The target is tropinone reductase I from Mesangiospermae (the sequence shown may be one domain of it), and the binder is a nanobody.

Target sequence: MAELREKWSLKGTTALVTGGSKGIGYAIVEELANFGARVYTCSRNENELQECLDIWRKKGLKVEGSVCDLLSRTEREKLMKTIEDVFDGKLNILVNNAGVAIHKEAKDFTKQDYNIIMGTNFEAAYHLSQIAYPLLKASQNGNVIFVSSIAGFSALPSLSLYSASKGAINQMTKNLACEWAKDNIRVNSVAPAVILTPQIETAIKV

Starting binder sequence: QVQLVESGGGLVQAEGSLRLSCLVSGDIFSIATLGWYRQAPGKQREFVARITVYGEIKYADSVRGRFTISKDNSKKTLYLQMGSLQPEDTAVYYCRLLFLRIYWGQGTQVTVSS

A model of the two together, with the target as the first chain:
Amino acid sequence: MAELREKWSLKGTTALVTGGSKGIGYAIVEELANFGARVYTCSRNENELQECLDIWRKKGLKVEGSVCDLLSRTEREKLMKTIEDVFDGKLNILVNNAGVAIHKEAKDFTKQDYNIIMGTNFEAAYHLSQIAYPLLKASQNGNVIFVSSIAGFSALPSLSLYSASKGAINQMTKNLACEWAKDNIRVNSVAPAVILTPQIETAIKV
Amino acid sequence: QVQLVESGGGLVQAEGSLRLSCLVSGDIFSIATLGWYRQAPGKQREFVARITVYGEIKYADSVRGRFTISKDNSKKTLYLQMGSLQPEDTAVYYCRLLFLRIYWGQGTQVTVSS
């Protein structure tokens, strides 16, 4: 147990987790910080983020965070500038967790739905990974994790755009893993089981 | 509304000392990461020193050993004690607060004459 805990320690590592104020993102932030990482997170929801930061501070976990609308390229760039500053130019772990799902029949999705889903789930993750690359390389032990879903491998009702966005993430993971191996940057995805949220709970309970 | 007001700048001769202060309004001082940044004419704003909400301190290499960052939670004031000042330290010095958002002060001029 002691040797295994030492082997799993993240002391001295830095992490950025997008969408860390609830759900899987919250759990990832808390777990990384419990293993000793310094974690930075972001959320669109200021009140949720403030509550999480208060909880983590009271637990003695090293977590900081700021509000960020990941649909905005300018806000993503500002976020990464903050990360470069706070982590002294080195980022060990990037977790692209932020995501949204919208449930509709395929014929009913709008252009706005497309922009929200693809902009948040795919474009933001890809762009953050691009601008994080110099920081990940500087760490000499970079890791990029994309939070995907079983919806990226299986047909689920009413989730055609969400599923497509996760399928795109699955392919992007493979391509970046190959391309960035030479820079000691590992790239992986995780596909957790379907998460019970208001929208997903409704779809499951049919 | 969070406001940051810097003071303590001025003209000083090389090898001299100055102490900058940053008074922060609002309840978030003790739970924020605080820092000092500076901008010389025609240059980009650069990092000087930071103290995290957890008490960890970092200095830019160019000021290590000469500058000391500290804070007083009861006065909601961040300090920068600057010693062994050189003409290269001439800049506008800005206070920064990071909690949920980034907040900047308006800056205070420091001029070091040779």

All structures here, and all gains, losses and neutral effects, are computational estimates rather than measurements. Residues are numbered sequentially along each chain as shown, not by an antibody scheme; CDR1, CDR2 and CDR3 are the nanobody's three variable loops.

## Trial 1: G55D/R101Y

G55D in CDR2 and R101Y in CDR3 are made together, and the pair is predicted to be advantageous. Both replacements enter the working design. In the starting design, binder Arg101 forms a salt bridge with Glu46 of the target. Tyr101 gives up that charge pairing but keeps a hydrogen bond to Glu46, and its side chain also rests against Glu46 and Val67. A plausible reason for the gain is that an aromatic ring can cover the nonpolar valine while its hydroxyl still suits the acidic neighbor. Position 55 has no lasting contact with the target, either as glycine or as aspartate. Since the two changes arrive together, this trial alone cannot divide the credit between them.

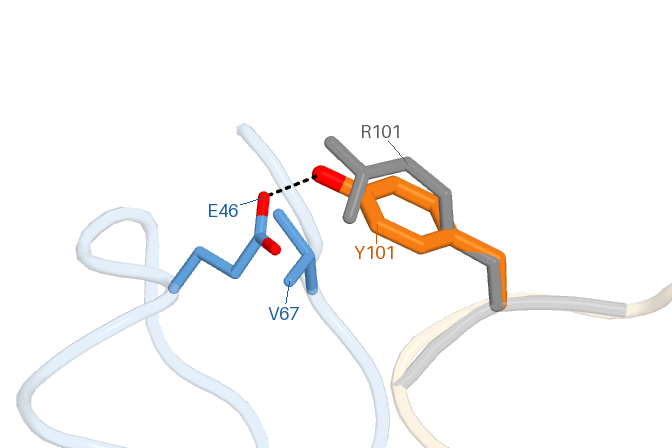
Close-up of R101Y, with the old side chain in gray, the new one in orange and target residues Glu46 and Val67 in blue. Each close-up shows one of several predicted models, with close polar atoms joined by dashes; the text goes by what most predictions agree on, which may be fewer bonds.

## Trial 2: I31K

The single replacement I31K, in CDR1, is predicted to boost binding, and Lys31 joins the working design. Ile31 lies against Arg57 of the target, a greasy side chain beside a charged one. Lys31 still touches Arg57, now with two positive charges near each other, but it also forms a salt bridge with target Asp54. The likely explanation is that the attraction to Asp54 outweighs the repulsion from Arg57. Elsewhere, binder Leu98 picks up a contact with target Tyr40.

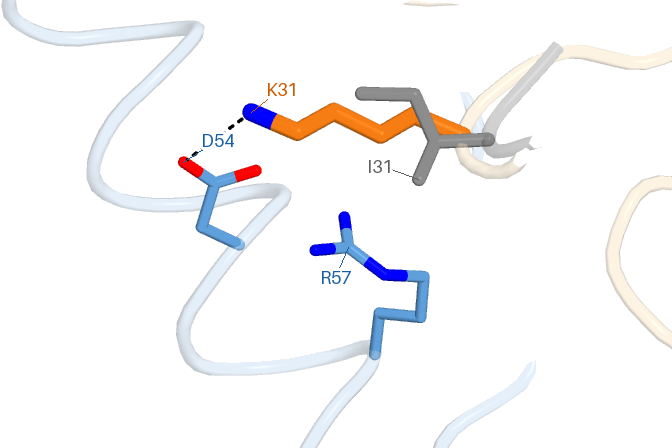
Close-up of I31K beside target residues Asp54 and Arg57.

## Trial 3: F99Y

F99Y, in CDR3, is predicted to be tolerated: affinity is expected to stay about where it was, and the working design keeps Phe99. That phenylalanine sits against Gln50 and Leu53 of the target. Tyr99 remains against Leu53, loses its contact with Gln50 and gains a hydrogen bond to Asp54. Binder Tyr54 also comes to rest on target Glu64. The two aromatic side chains differ only by a hydroxyl group, so one contact may simply be exchanged for another here, with little net effect.

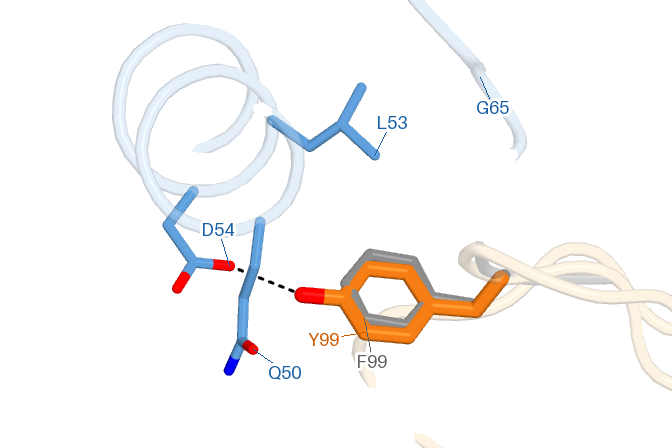
Close-up of F99Y, with target residues Gln50, Leu53, Asp54 and Gly65.

## Trial 4: T33D/L100Y

With T33D in CDR1 and L100Y in CDR3 introduced together, predicted affinity falls sharply, and neither replacement is kept. In the working design, Thr33 hydrogen-bonds to target Glu64. Leu100 covers Leu49 and Gln50, while its backbone hydrogen-bonds with the backbones of Gly65 and Val67. For the double variant, the model finds no reliable placement of the binder, so there are no new contacts to interpret. Asp33 would bring a negative charge toward the negative Glu64, which is a reasonable suspect, but the larger side chain at position 100 could be equally at fault. The pair does not separate them.

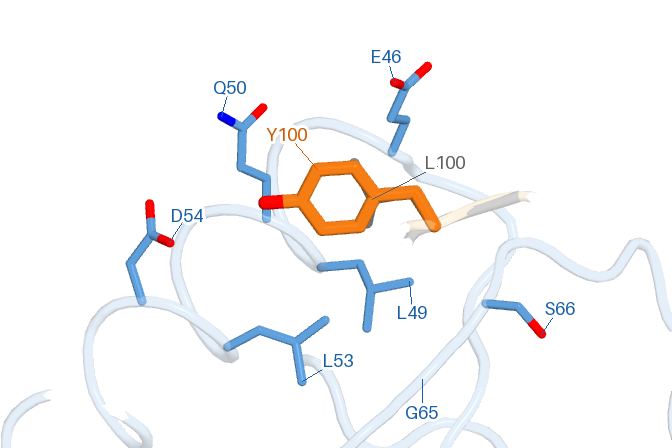
Close-up of L100Y, with target residues Glu46, Leu49, Gln50, Leu53, Asp54, Gly65 and Ser66.

## Trial 5: D55G

D55G returns position 55 of CDR2 to the glycine of the starting design, and is predicted to be neutral. The working design retains Asp55. Neither residue makes a lasting contact with the target, which fits the lack of effect; the one difference noted is that binder Tyr54 now touches Glu64. The result also bears on the first trial. If losing Asp55 costs nothing, the predicted gain from G55D/R101Y probably came mostly from Tyr101, although Lys31 has been added since then.

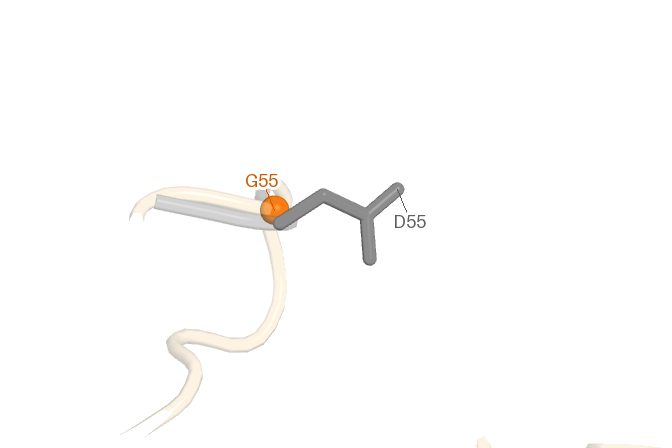
Close-up of D55G, where no target residue is close enough to be drawn.

## Trial 6: Y54L/K58R

Y54L and K58R, both in CDR2, leave predicted affinity essentially unchanged, and the working design stays as it is. Tyr54 touches Arg57, Leu61 and Lys62 of the target and hydrogen-bonds to the backbone of Leu61 and Val63. Leu54 keeps the contact with Lys62, adds one with Gly60 and loses the hydrogen bonds. At position 58, arginine preserves both the contact and the salt bridge that lysine makes with Asp88, as expected when positive charge is conserved. Binder Leu98 lets go of Thr82, and binder Arg50 ends up near target Arg38, a like charge. The tyrosine's hydrogen bonds therefore do not appear essential, though a small loss at one position could be masked by a gain at the other.

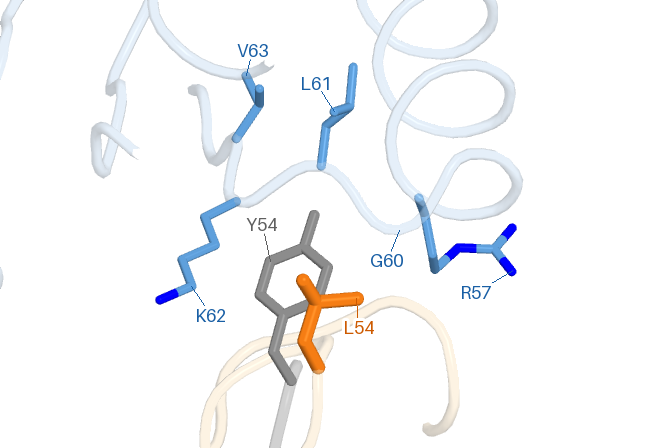
Close-up of Y54L, with target residues Arg57, Gly60, Leu61, Lys62 and Val63.

## Trial 7: V53Y/L98I

The pair V53Y, in CDR2, and L98I, in CDR3, is predicted to be tolerated without benefit, so Val53 and Leu98 remain. Val53 makes only glancing contact with Arg57 and Glu64 of the target. Tyr53 does more, lying against Arg57 and hydrogen-bonding to the backbone of Leu61 and Val63. Leu98, by contrast, sits firmly against Tyr40 and Thr82, while Ile98 has only light contact with those two, Gly65 and Val86. Stronger contacts at 53 may be offsetting weaker ones at 98, but the combined result cannot confirm that.

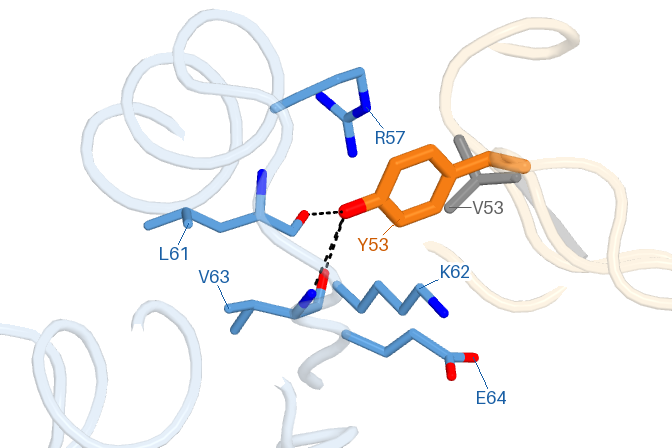
Close-up of V53Y, with target residues Arg57, Leu61, Lys62, Val63 and Glu64.

## Trial 8: T33N/E56Q/K58H

Three replacements, T33N in CDR1 with E56Q and K58H in CDR2, together produce no meaningful change in predicted affinity. None is carried forward. Asn33 keeps the hydrogen bond that Thr33 makes to Glu64 and sits more closely against that residue. The other two positions lose their salt bridges: Glu56 pairs with target Lys62 and Lys58 with target Asp88, whereas Gln56 and His58 have only slight contact with the target. That so little changes suggests these two charge pairs contribute modestly, perhaps because they are exposed to water, unless Asn33 is making up the difference.

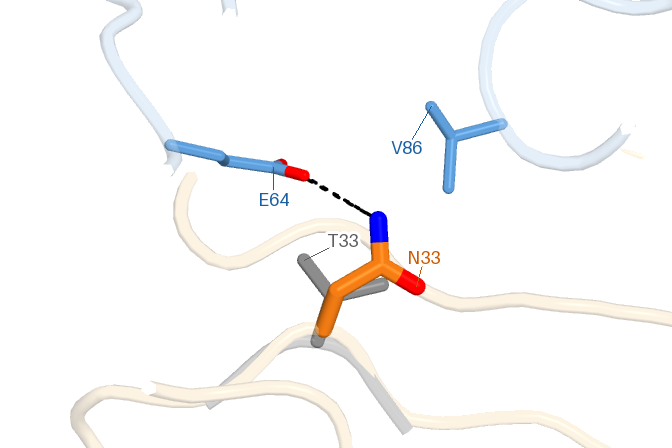
Close-up of T33N, with target residues Glu64 and Val86.

## Trial 9: F99N

F99N, in CDR3, is predicted to be neutral, and Phe99 stays in the working design. The change is a considerable one, from a large aromatic side chain to a small polar one. Phe99's contacts with Gln50 and Leu53 give way to a single hydrogen bond between Asn99 and Gln50. Around it, binder Tyr54 gains contact with Glu64, binder Leu100 gains contact with Glu46, and binder Arg50 loses Val86. Together with the neutral F99Y, this suggests that position 99 can meet the target through either greasy or polar contacts.

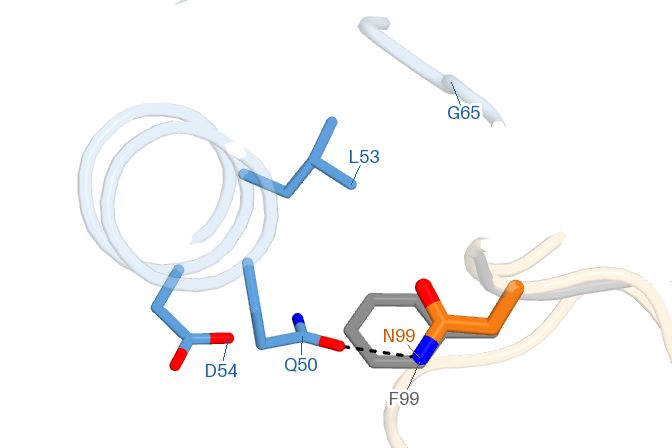
Close-up of F99N, with target residues Gln50, Leu53, Asp54 and Gly65.

## Trial 10: K31R

K31R, in CDR1, exchanges one positive side chain for another and is predicted to be tolerated, with no gain that would displace Lys31. Arg31 keeps the salt bridge with target Asp54 and is still close to the like-charged Arg57, though it no longer rests against it. Binder Tyr54 gains a contact with Glu64. The conserved charge is the likeliest reason for the similar result: what seems to matter at position 31 is a positive group within reach of Asp54, not which residue supplies it.

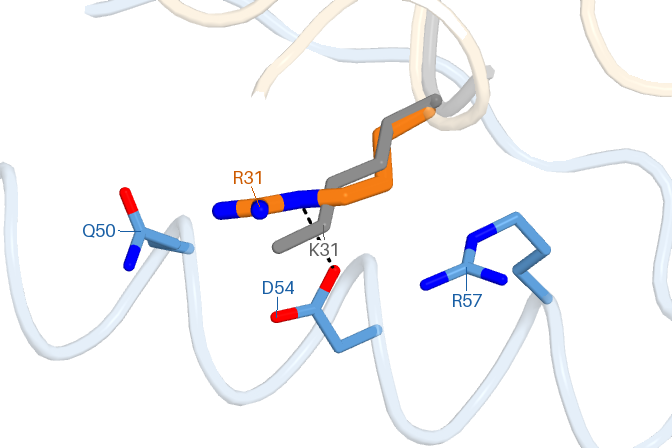
Close-up of K31R, with target residues Gln50, Asp54 and Arg57.

## Trial 11: Y54R/E56Y

Y54R and E56Y, neighbors in CDR2, are predicted to be severely damaging as a pair, and both are dropped. In the working design, Tyr54 touches Arg57, Leu61 and Lys62 and hydrogen-bonds to the backbone of Leu61 and Val63, while Glu56 forms a salt bridge with Lys62. The model gives no dependable pose for the variant, so its contacts cannot be read. Charge offers a cautious explanation: the pair brings a positive side chain toward Arg57 and Lys62 and removes the negative one that faces Lys62. Leu54 and Gln56 were each tolerated in earlier combinations, so the trouble may lie more in what is added than in what is lost.

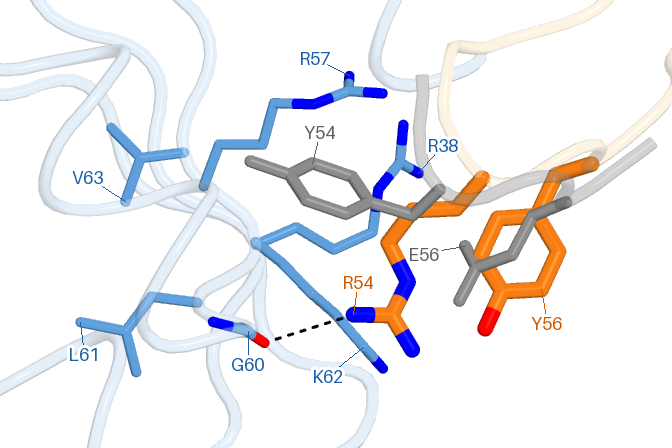
Close-up of Y54R/E56Y, with target residues Arg38, Arg57, Gly60, Leu61, Lys62 and Val63.

## Trial 12: S30D/L100N

S30D in CDR1 and L100N in CDR3 are predicted to diminish binding when combined, and the working design keeps Ser30 and Leu100. Position 30 only grazes target Arg57, before and after. Asn100 retains the backbone hydrogen bonds with Gly65 and Val67, stays against Gln50, adds contact with Val67 and hydrogen-bonds to the backbone of Glu46, but it no longer touches Leu49. Binder Leu98 also loses Thr82. Placing a polar side chain where a greasy one met Leu49 may be the cost, although the contact changes are mixed and S30D cannot be ruled out as a contributor.

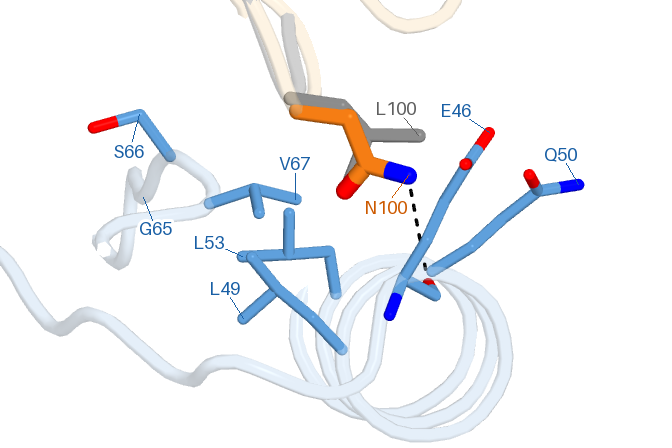
Close-up of L100N, with target residues Glu46, Leu49, Gln50, Leu53, Gly65, Ser66 and Val67.

## Trial 13: F99P

F99P, in CDR3, is predicted to be strongly damaging, and Phe99 is retained. The phenylalanine's contacts with Gln50 and Leu53 have no readable replacement, because the model does not place this variant with any confidence. Tyrosine and asparagine were both tolerated here, so losing the phenylalanine side chain is unlikely to be the whole story. Proline differs from all three in having a ring that restricts its own backbone, and that may disturb the shape of CDR3.

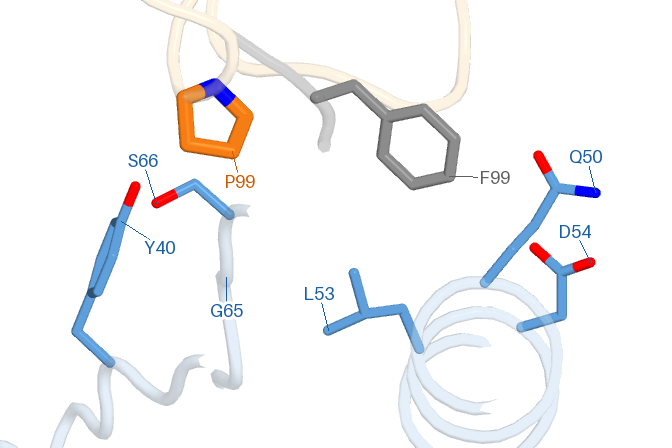
Close-up of F99P, with the variant laid onto the earlier design's pose and target residues Tyr40, Gln50, Leu53, Asp54, Gly65 and Ser66 shown.

## Trial 14: L98F

Replacing Leu98 of CDR3 with phenylalanine, L98F, causes a large fall in predicted affinity, so the leucine stays. The contacts do not explain this. Leu98 sits against Tyr40 and Thr82 of the target; Phe98 keeps both and adds Ser66. One possibility is that the bulkier ring fits only at some cost that a contact description does not reveal. Isoleucine, the same size as leucine, was tolerated here alongside V53Y, which is consistent with a limit on size.

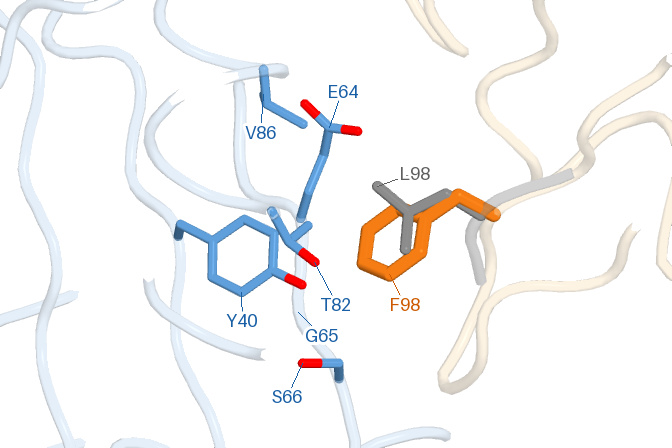
Close-up of L98F, with target residues Tyr40, Glu64, Gly65, Ser66, Thr82 and Val86.

## Trial 15: T33S/V53S/F99Y

T33S in CDR1, V53S in CDR2 and F99Y in CDR3 are predicted to be advantageous together, and all three enter the working design. The clearest new contacts are at position 53. Val53 only brushed Arg57 and Glu64, whereas Ser53 lies against Glu64 and hydrogen-bonds to it through both backbone and side chain. Ser33, meanwhile, loses Thr33's hydrogen bond to Glu64 and retains only faint contact. Tyr99 exchanges Gln50 for a hydrogen bond to Asp54 while staying against Leu53, as it did when tested alone. Binder Tyr54 gains Glu64, and binder Leu98 loses Thr82. Because F99Y was neutral by itself, the gain more likely involves the serines, and a small polar side chain beside acidic Glu64 makes V53S the stronger candidate. No trial isolates it.

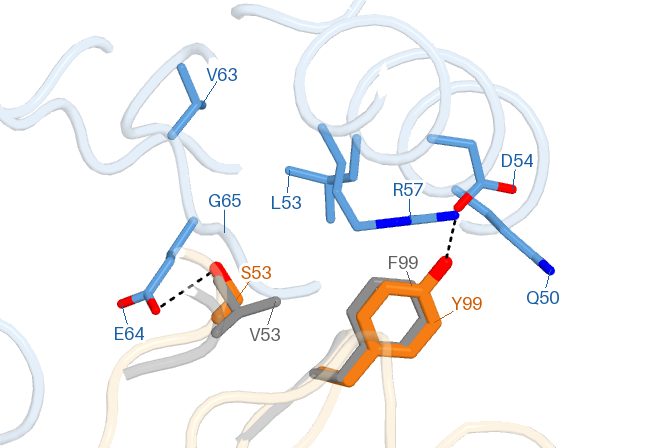
Close-up of F99Y/V53S, with target residues Gln50, Leu53, Asp54, Arg57, Val63, Glu64 and Gly65.

## Trial 16: L100Y

L100Y, in CDR3, is now tested without a partner and is predicted to be damaging; Leu100 remains. Tyr100 reaches more of the target's side chains than leucine does, touching Glu46, Leu49, Gln50 and Val67 and hydrogen-bonding to Gln50. However, its backbone keeps only the hydrogen bond with Val67 and loses the one with Gly65. The larger side chain may disturb that backbone pairing. The replacement could therefore have contributed to the failure of T33D/L100Y, but the fall here is smaller and the surrounding design has changed, so Asp33 remains under suspicion too.

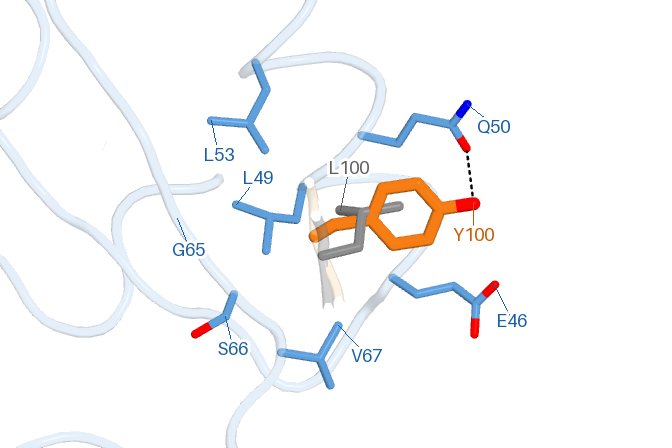
Close-up of L100Y, with target residues Glu46, Leu49, Gln50, Leu53, Gly65, Ser66 and Val67.

## Trial 17: E56D

E56D, in CDR2, is predicted to be neutral, and Glu56 is kept. Asp56 still forms the salt bridge with target Lys62 but no longer rests against it, as might be expected of a shorter side chain with the same charge. With E56Q also tolerated, in combination, position 56 seems undemanding as long as the replacement is modest.

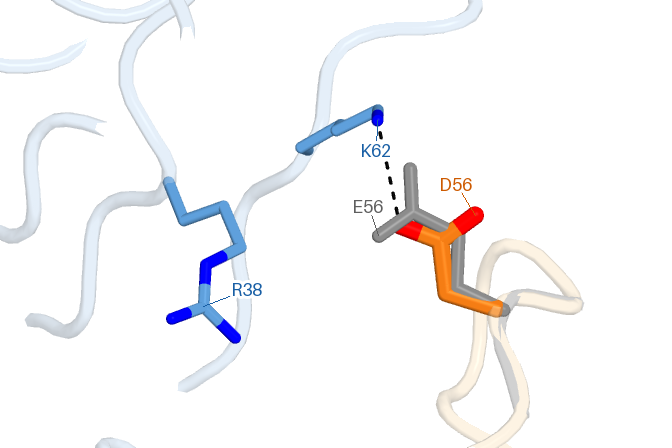
Close-up of E56D, with target residues Arg38 and Lys62.

## The final design

The best design overall is the one established by T33S/V53S/F99Y. Relative to the start it carries I31K, T33S, V53S, G55D, F99Y and R101Y, and its predicted affinity is far higher.

Final binder sequence: QVQLVESGGGLVQAEGSLRLSCLVSGDIFSKASLGWYRQAPGKQREFVARITSYDEIKYADSVRGRFTISKDNSKKTLYLQMGSLQPEDTAVYYCRLLYLYIYWGQGTQVTVSS

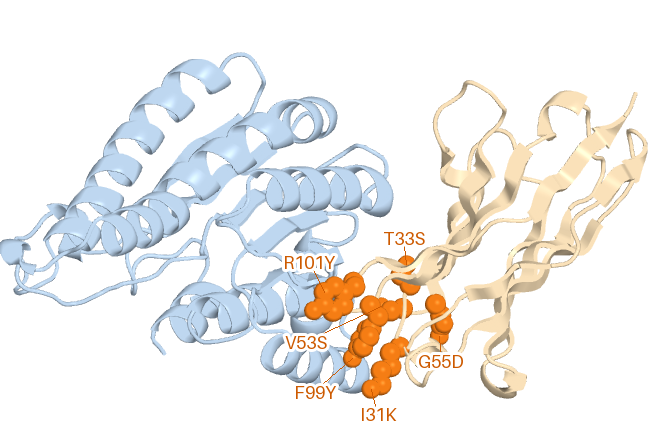
The whole final complex, with the target in pale blue, the binder in pale orange and the side chains that differ from the start as orange spheres.

## What this target wants from a binder

The predictions favor a CDR3 that keeps its backbone pairing with Gly65 and Val67 and presents side chains of the right size. Leucine is the best residue tried at position 100: tyrosine alone is damaging, and asparagine is damaging in company with S30D. Position 98 favors a medium-sized greasy side chain, with leucine preferred, isoleucine tolerated in a pair and phenylalanine strongly disfavored. Position 99 accepts phenylalanine, tyrosine or asparagine, but not proline. At position 101, tyrosine beside Glu46 and Val67 is favored over arginine, a conclusion supported by the neutral D55G.

In CDR1, position 31 calls for a positive charge to meet Asp54, and lysine and arginine serve about equally. Near Glu64, small polar side chains at positions 33 and 53 look suitable, with serine at 53 the likeliest contributor to the later gain. An acidic residue at 33 is best avoided, although it was tested only alongside L100Y.

Positions 54, 56 and 58 touch the target yet tolerate several modest changes, so they offer less to gain. The exception is Y54R/E56Y, which warns against adding positive charge near Arg57 and Lys62 while removing a negative one. Binder Tyr37, Arg50 and Arg96 meet the acidic patch of Asp85 and Asp88 through hydrogen bonds and salt bridges. They were never varied, so their importance rests on the modelled contacts alone, but keeping them is the cautious choice.